# Substitutions in a nanobody against a thioredoxin family protein

The target was a thioredoxin family protein from Mesonia: MRLVDIKQKIDKGQPLLFYFSGKQCSVCHSLKPKIRAAVTENFPKMEFLEIAAEMHPEIAAHFQVFQVPCLLVFLNQKEYIRKGGNVSVHVFINEVKRLYTLYEQMKSD

The starting nanobody, numbered sequentially along its chain, was: EVQLVESGGGLVQPGGSLRLSCAASGFNFSAYGLYWVRQAPGKGLEWVATIYPETDPTYYVDSVKGRFTISRDNAKKSLYLQMNSLRAEDTAVYYCARLNYFSASSSGNDDLLGYRGQGTLVTVSS

Computed backbone of the complex, before any changes:
């Protein structure tokens, strides 16, 4: 996956979660299934994309991601949430839910 | 605890060469991917080169391919960037960096930019 492909997904405007991970990041591996499950349960229109930062240095550099895990949320082509380090799944999901609800309300107009 | 110290920058004419060094301490050097990034005056960070652990595969931004070589010496815990055929657009502060893996057992004060050193200035001017 190239940076141009990522930019094209953002340009489509649908909800996106980028999950930046690392090969030797144990926190990334334990957090990923929790975040994926919560997204599937709460945000059916949101695409979950894992990006292995070491395998995609051009993408990581473009978004200035040099710490993993790092979660970026895009809605309507814009970055609204950037979380790294010690991520509380419950708090993060509640933040996304507020924005996702607003996104769905605007689309139903 | 993790420390990265860059050196080797300076003033050089176009077409010249410089070798940058990065002395690392405080982590298992051979187990991490390492980067060179740069910041030209008034611009954001640009990725330059990466060396991955194990078999040391290397990757470069297109603008430096064939001119720059990233390498490392695991015994000396040192990362290098050999820069040849330098151009004015290569003028920047160069940083060595390590991808930061957040640990749940450590709250560290690391930011999302990861670990990097203070930088070393490379000026390419005729």

All structures and effects on binding were computed with a model rather than measured.

## Trial 1

Together, Y35D, L99Y and D110E had a strongly negative predicted effect. Binder Leu99, in CDR3, had rested against target Ala53, Glu54, Phe66 and Val68, whereas Tyr35 in CDR1 and Asp110 in CDR3 had only grazed the surface. The variant could not be placed reliably. Tyrosine may have crowded the largely nonpolar patch, and Asp35 may have repelled target Glu54.

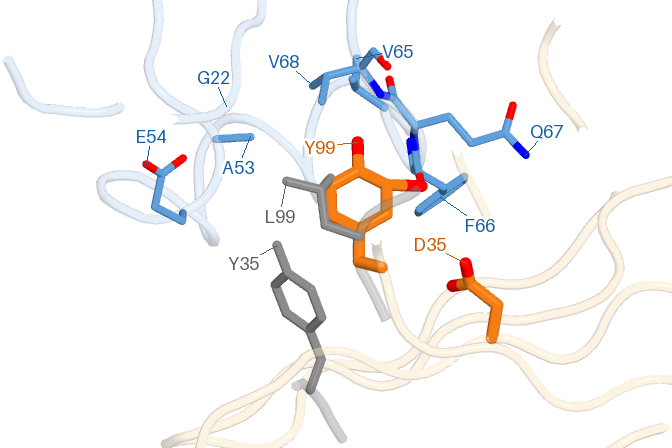
L99Y and Y35D near target Ala53, Glu54 and Phe66, with old side chains gray, new ones orange and target residues blue. In every panel, a dashed line is a polar contact in that particular model; some don't hold up in repeat predictions, and the text doesn't count them.

## Trial 2

With A31S, L99F and S103W, the nanobody was less likely to bind, by the model, so the starting sequence remained the working design. Binder Ala31 in CDR1 and Ser103 in CDR3 had lightly touched target Gln24 and Val27, respectively. No dependable pose emerged, but a second aromatic replacement for Leu99 again suggested limited room.

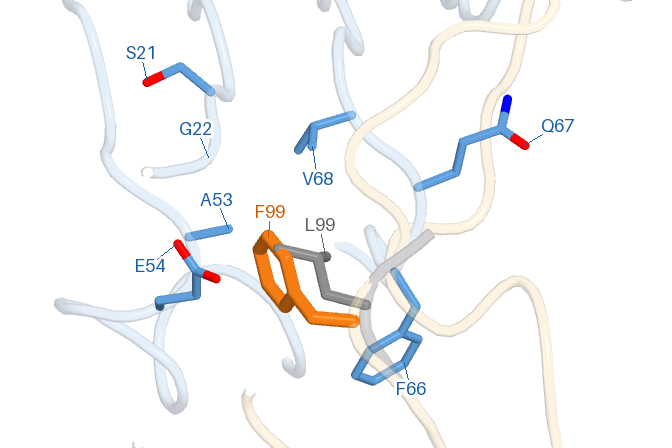
L99F, laid onto the earlier design's pose, beside target Ala53, Glu54, Phe66 and Val68.

## Trial 3

The CDR3 substitutions R98Y, A104M and L113R were expected to enhance affinity greatly, and all entered the working design. Binder Met104 packed against target Asn86, where alanine had only brushed Val27. Position 113 exchanged target Phe66 for Gln64, although its new positive charge lay near target Arg82. Tyr98, like the arginine before it, hardly met target Phe66.

Elsewhere, binder Ala97 gained packing with target Phe66, and binder Phe102 and Tyr115 engaged target Gln67, the latter through a hydrogen bond. Binder Trp47 lost target Ala61, and Leu112 lost its backbone bond to Gln67. The benefit may have come from a resettling of the whole loop.

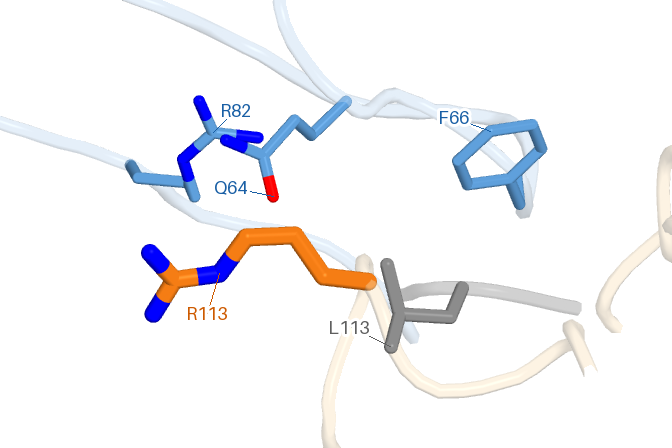
L113R with target Gln64, Phe66 and Arg82.

## Trial 4

Y98R, M104S and L112P gave a variant expected to be a much weaker binder. Binder Leu112 had covered target Gln67, Arg82, Lys83 and Gly84, but proline here only skimmed Phe66 and Gln67. Ser104 gave up the contact with target Asn86, and binder Tyr115 let go of Gln67. Position 98 stayed marginal, so any effect it had was probably indirect.

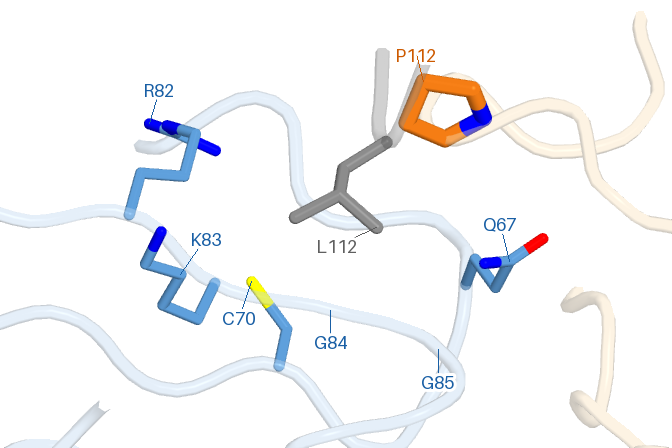
L112P beside target Gln67, Cys70, Arg82 and Gly84.

## Trial 5

For Y98R, L99V and M104S, the predicted effect was strongly negative. The model found no convincing arrangement of the complex. Shortening binder Leu99 and Met104 could have cost packing around target Phe66 and Asn86, but the simultaneous return of Arg98 left the cause unresolved.

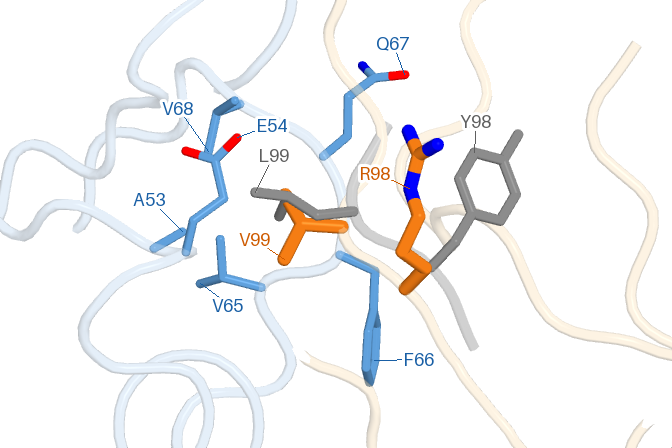
L99V and Y98R near target Ala53, Glu54, Phe66 and Val68.

## Trial 6

Combining L99V, M104S and L112P was expected to enhance affinity, and this variant became the working design. Binder Val99 kept leucine's contacts with target Ala53, Glu54, Phe66 and Val68 but released Gln67, while Ser104 lost target Asn86. Pro112 packed against target Cys70 and Arg82 and gained backbone hydrogen bonds with Phe66 and Gln67. Binder Tyr35 also bonded to the backbone of target Glu54.

Each substitution had already appeared in a losing variant alongside Y98R. Tyr98 may therefore have supported the loop's shape, or compact valine and rigid proline may have needed each other.

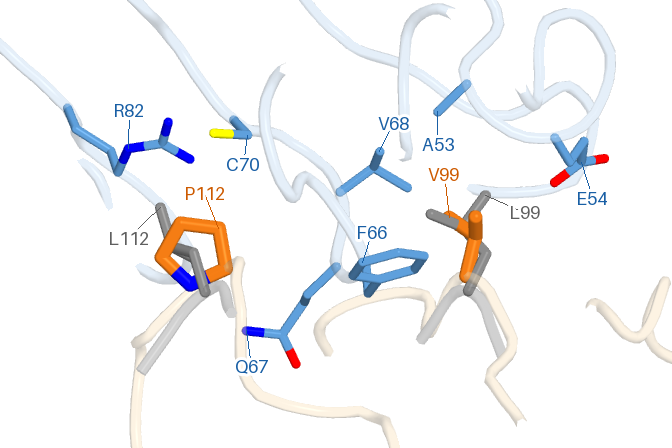
L99V and L112P with target Phe66, Gln67, Val68, Cys70 and Arg82.

## Trial 7

Y98W, N100Y and P112S made binding far less likely, by the model. In the working design, binder Asn100 and Pro112 had paired with the backbone of the target's Phe66 to Val68 loop, with Tyr98 at its fringe. The variant had no trustworthy pose. Larger rings, or the flexibility of serine in place of proline, may have disturbed that pairing.

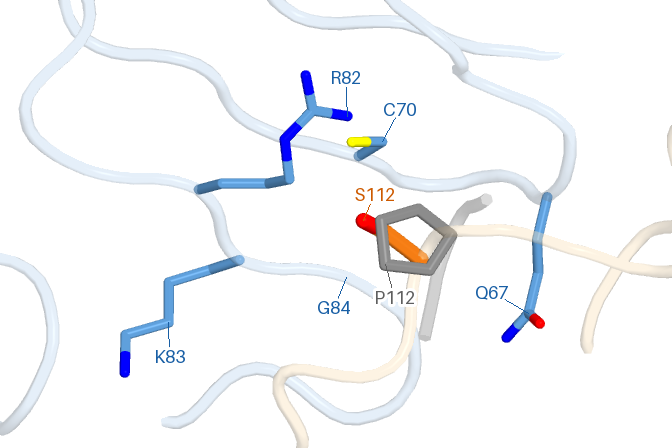
P112S near target Gln67, Cys70 and Arg82.

## Trial 8

Y52F, Y101F and F102G were expected to reduce affinity sharply. Binder Tyr52, in CDR2, had hydrogen-bonded to the backbone of target Glu54, and Tyr101 to its side chain. Phenylalanine lacks the hydroxyl for either bond. Glycine also removed the ring that had lain against target Gln67, Gly85 and Asn86. Any of these losses could have mattered, and the variant's placement was uncertain.

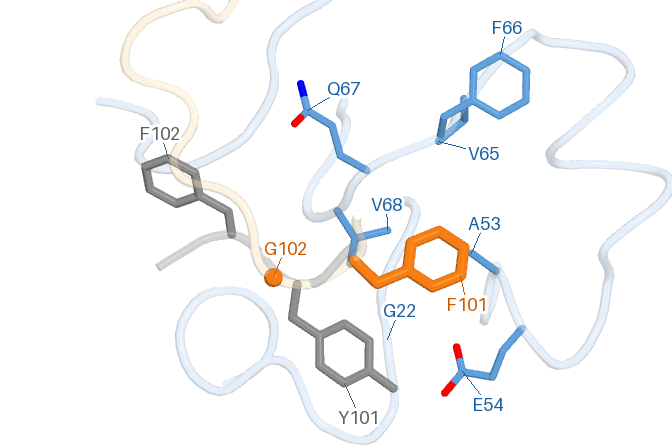
Y101F and F102G with target Glu54, Gln67 and Val68.

## Trial 9

The variant carrying F102S, N109D and D110L was expected to be a far weaker binder. It could not be positioned with confidence. Binder Asn109 and Asp110 had made only glancing contact around target Gln67, so lost Phe102 packing was a plausible cause, though altered loop charges may have contributed.

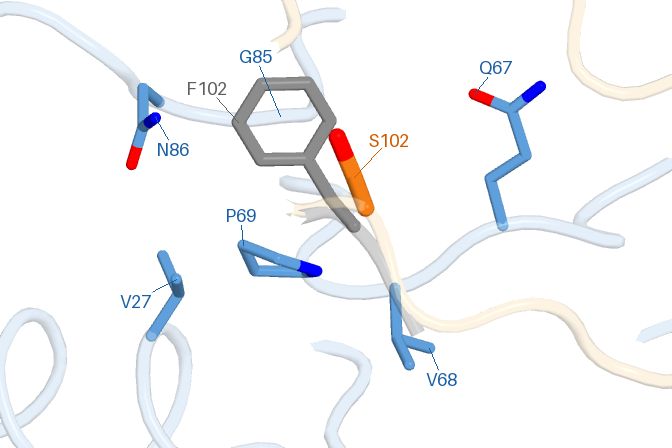
F102S beside target Gln67, Val68, Gly85 and Asn86.

## Trial 10

The predicted effect of N100H, F102T and Y115M was roughly neutral, and the working design stayed unchanged. Binder His100 and Thr102 preserved the backbone pairing with the target loop. Positions 100 and 115 lost their hydrogen bonds to target Gln67, although Met115 still packed against Phe66. Thr102 added bonds to target Gln67 and the Val68 backbone, and binder Ser103 and Ser106 bonded to target Asn86. These polar gains may have offset the losses.

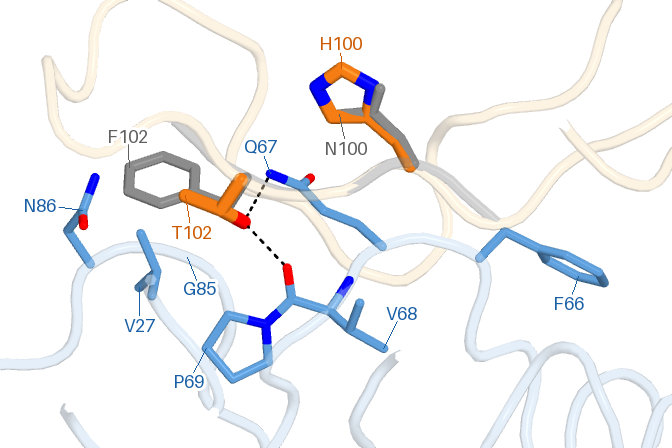
F102T and N100H with target Phe66, Gln67, Val68 and Asn86.

## Trial 11

By the model, Y98H, V99L and Y115L left the nanobody much less likely to bind. Binder Leu99 regained target Gln67, while Leu115 lost it and kept only Phe66. His98 remained peripheral, and binder Tyr35 lost its bond to target Glu54. Since methionine at 115 had been tolerated without touching Gln67, a shift in loop seating caused by positions 98 and 99 was also plausible.

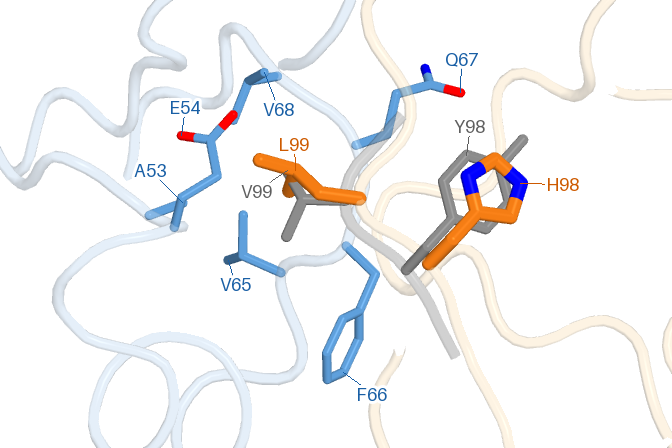
V99L and Y98H near target Glu54, Phe66 and Gln67.

## Trial 12

V99Y, Y101A and F102Q had a large negative predicted effect. Binder Tyr99 retained target Ala53 and Glu54 but lost Phe66 and Val68. Ala101 could not bond to target Glu54 and scarcely reached Gln24, Cys25 and Val68, which tyrosine had covered. Gln102 kept its backbone bond with reduced packing, and binder Asn100 and Tyr115 lost their bonds to target Gln67. Backbone pairing alone was apparently insufficient.

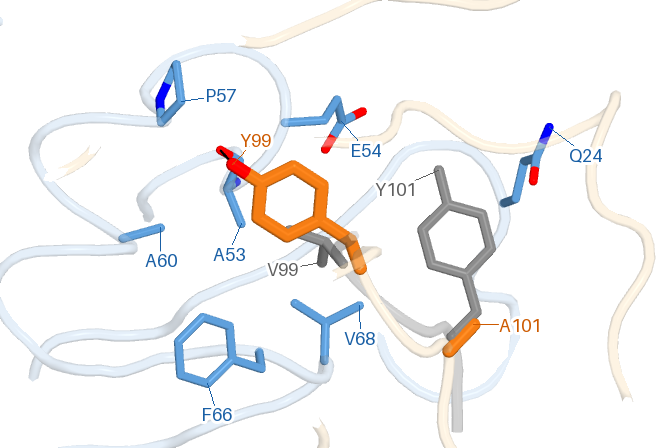
V99Y and Y101A with target Gln24, Glu54, Phe66 and Val68.

## Trial 13

Introducing V99W, P112L and R113E was expected to reduce affinity substantially. Binder Arg113 had sat close to target Arg82, so glutamate might have offered an attraction, but no reliable pose was available to show one. Any such benefit may have been outweighed by bulky tryptophan at valine's site or by the loss of proline's rigidity.

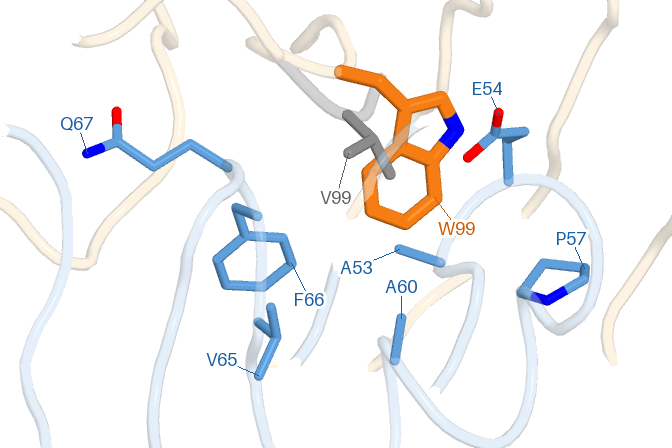
V99W beside target Ala53, Glu54, Pro57 and Phe66.

## Trial 14

With V99F, Y101F and F102G, the nanobody was expected to be a much weaker binder. Binder Phe99 touched target Gln67 instead of Glu54. Phe101 lost both the Glu54 hydrogen bond and close packing, and Gly102 made no lasting contact. Binder Tyr35 and Asn100 also lost their bonds to target Glu54 and Gln67, respectively, suggesting that the disturbance had spread.

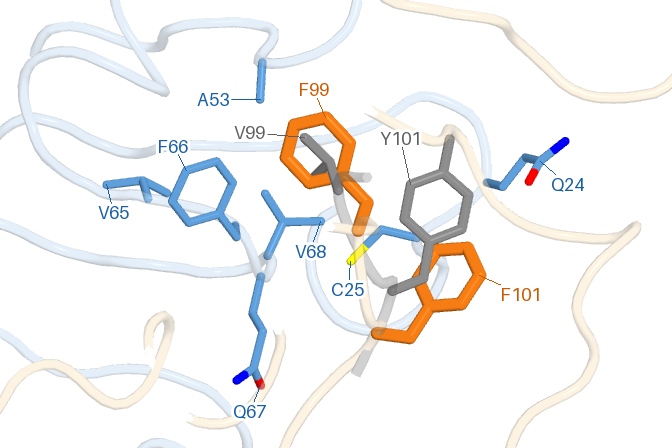
V99F and Y101F near target Gln24, Cys25, Phe66 and Val68.

## Trial 15

A97W, N100T and R113Q were expected to leave affinity about the same and were not carried forward. Binder Trp97 packed against target Phe66 as alanine had, and Thr100 maintained the backbone pairing. Gln113 removed the like charge near target Arg82 but made little contact. Binder Tyr101 gained a bond to the backbone of target Gln24, Phe102 traded target Asn86 for Val68 and Pro69, and Tyr115 released target Gln67. Gains and losses seemed to cancel.

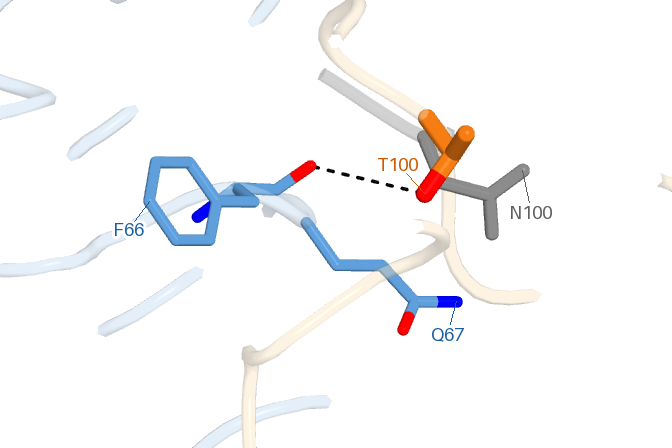
N100T with target Phe66 and Gln67.

## Trial 16

V99N, D111S and Y115V produced a strongly negative predicted effect. The model could not settle on a pose. Asparagine probably suited the nonpolar surroundings of binder Val99 poorly, and valine at 115 may have been too short to reach target Phe66 and Gln67 as tyrosine had. Binder Asp111 had made no steady contact, so its role went unexplained.

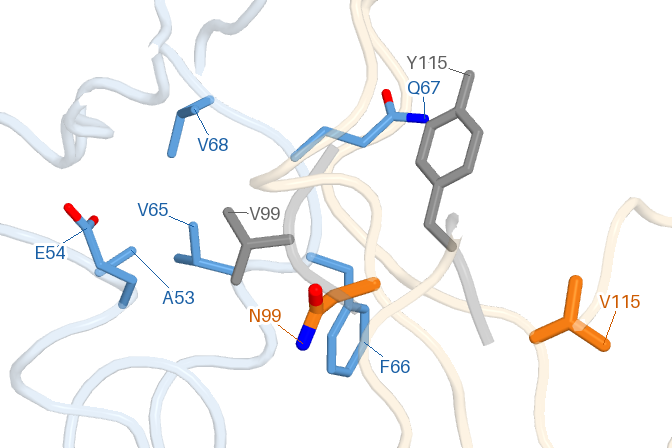
V99N and Y115V beside target Ala53, Phe66, Gln67 and Val68.

## The resulting design and the target's preferences

The best design came from trial 6 and was expected to be a far stronger binder than the start, with a confidently modelled interface. It carried R98Y, L99V, A104S, L112P and L113R.

Its sequence was: EVQLVESGGGLVQPGGSLRLSCAASGFNFSAYGLYWVRQAPGKGLEWVATIYPETDPTYYVDSVKGRFTISRDNAKKSLYLQMNSLRAEDTAVYYCAYVNYFSSSSSGNDDPRGYRGQGTLVTVSS

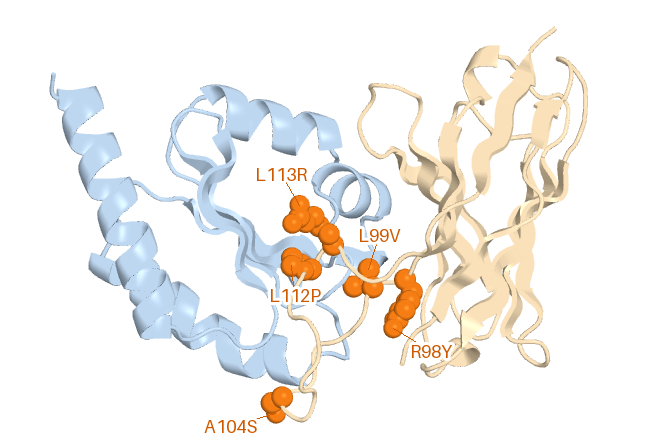
The final complex, with the target pale blue, the binder pale orange and side chains that differ from the start as orange spheres.

The predictions favored a CDR3 that paired with the backbone of the target's Phe66 to Val68 loop through binder positions 100, 102 and 112. Asparagine, histidine or threonine served at 100, and phenylalanine or a hydrogen-bonding threonine at 102. Proline at 112 did best alongside Tyr98 and a compact, nonpolar Val99.

Around that core, the model favored tyrosines at binder positions 35, 52 and 101, all hydrogen-bonding to target Glu54. Binder Leu45, Ala97 and Tyr115 covered target Phe66, while framework Trp47 lay against target Pro57 and Glu58. Binder positions 97, 113 and 115 tolerated some variation.

The predictions argued against aromatic residues or asparagine at binder position 99, replacing Tyr98 or Tyr101, and glycine or serine at 102. Because substitutions always came in groups, these preferences were inferred from combinations rather than established one residue at a time.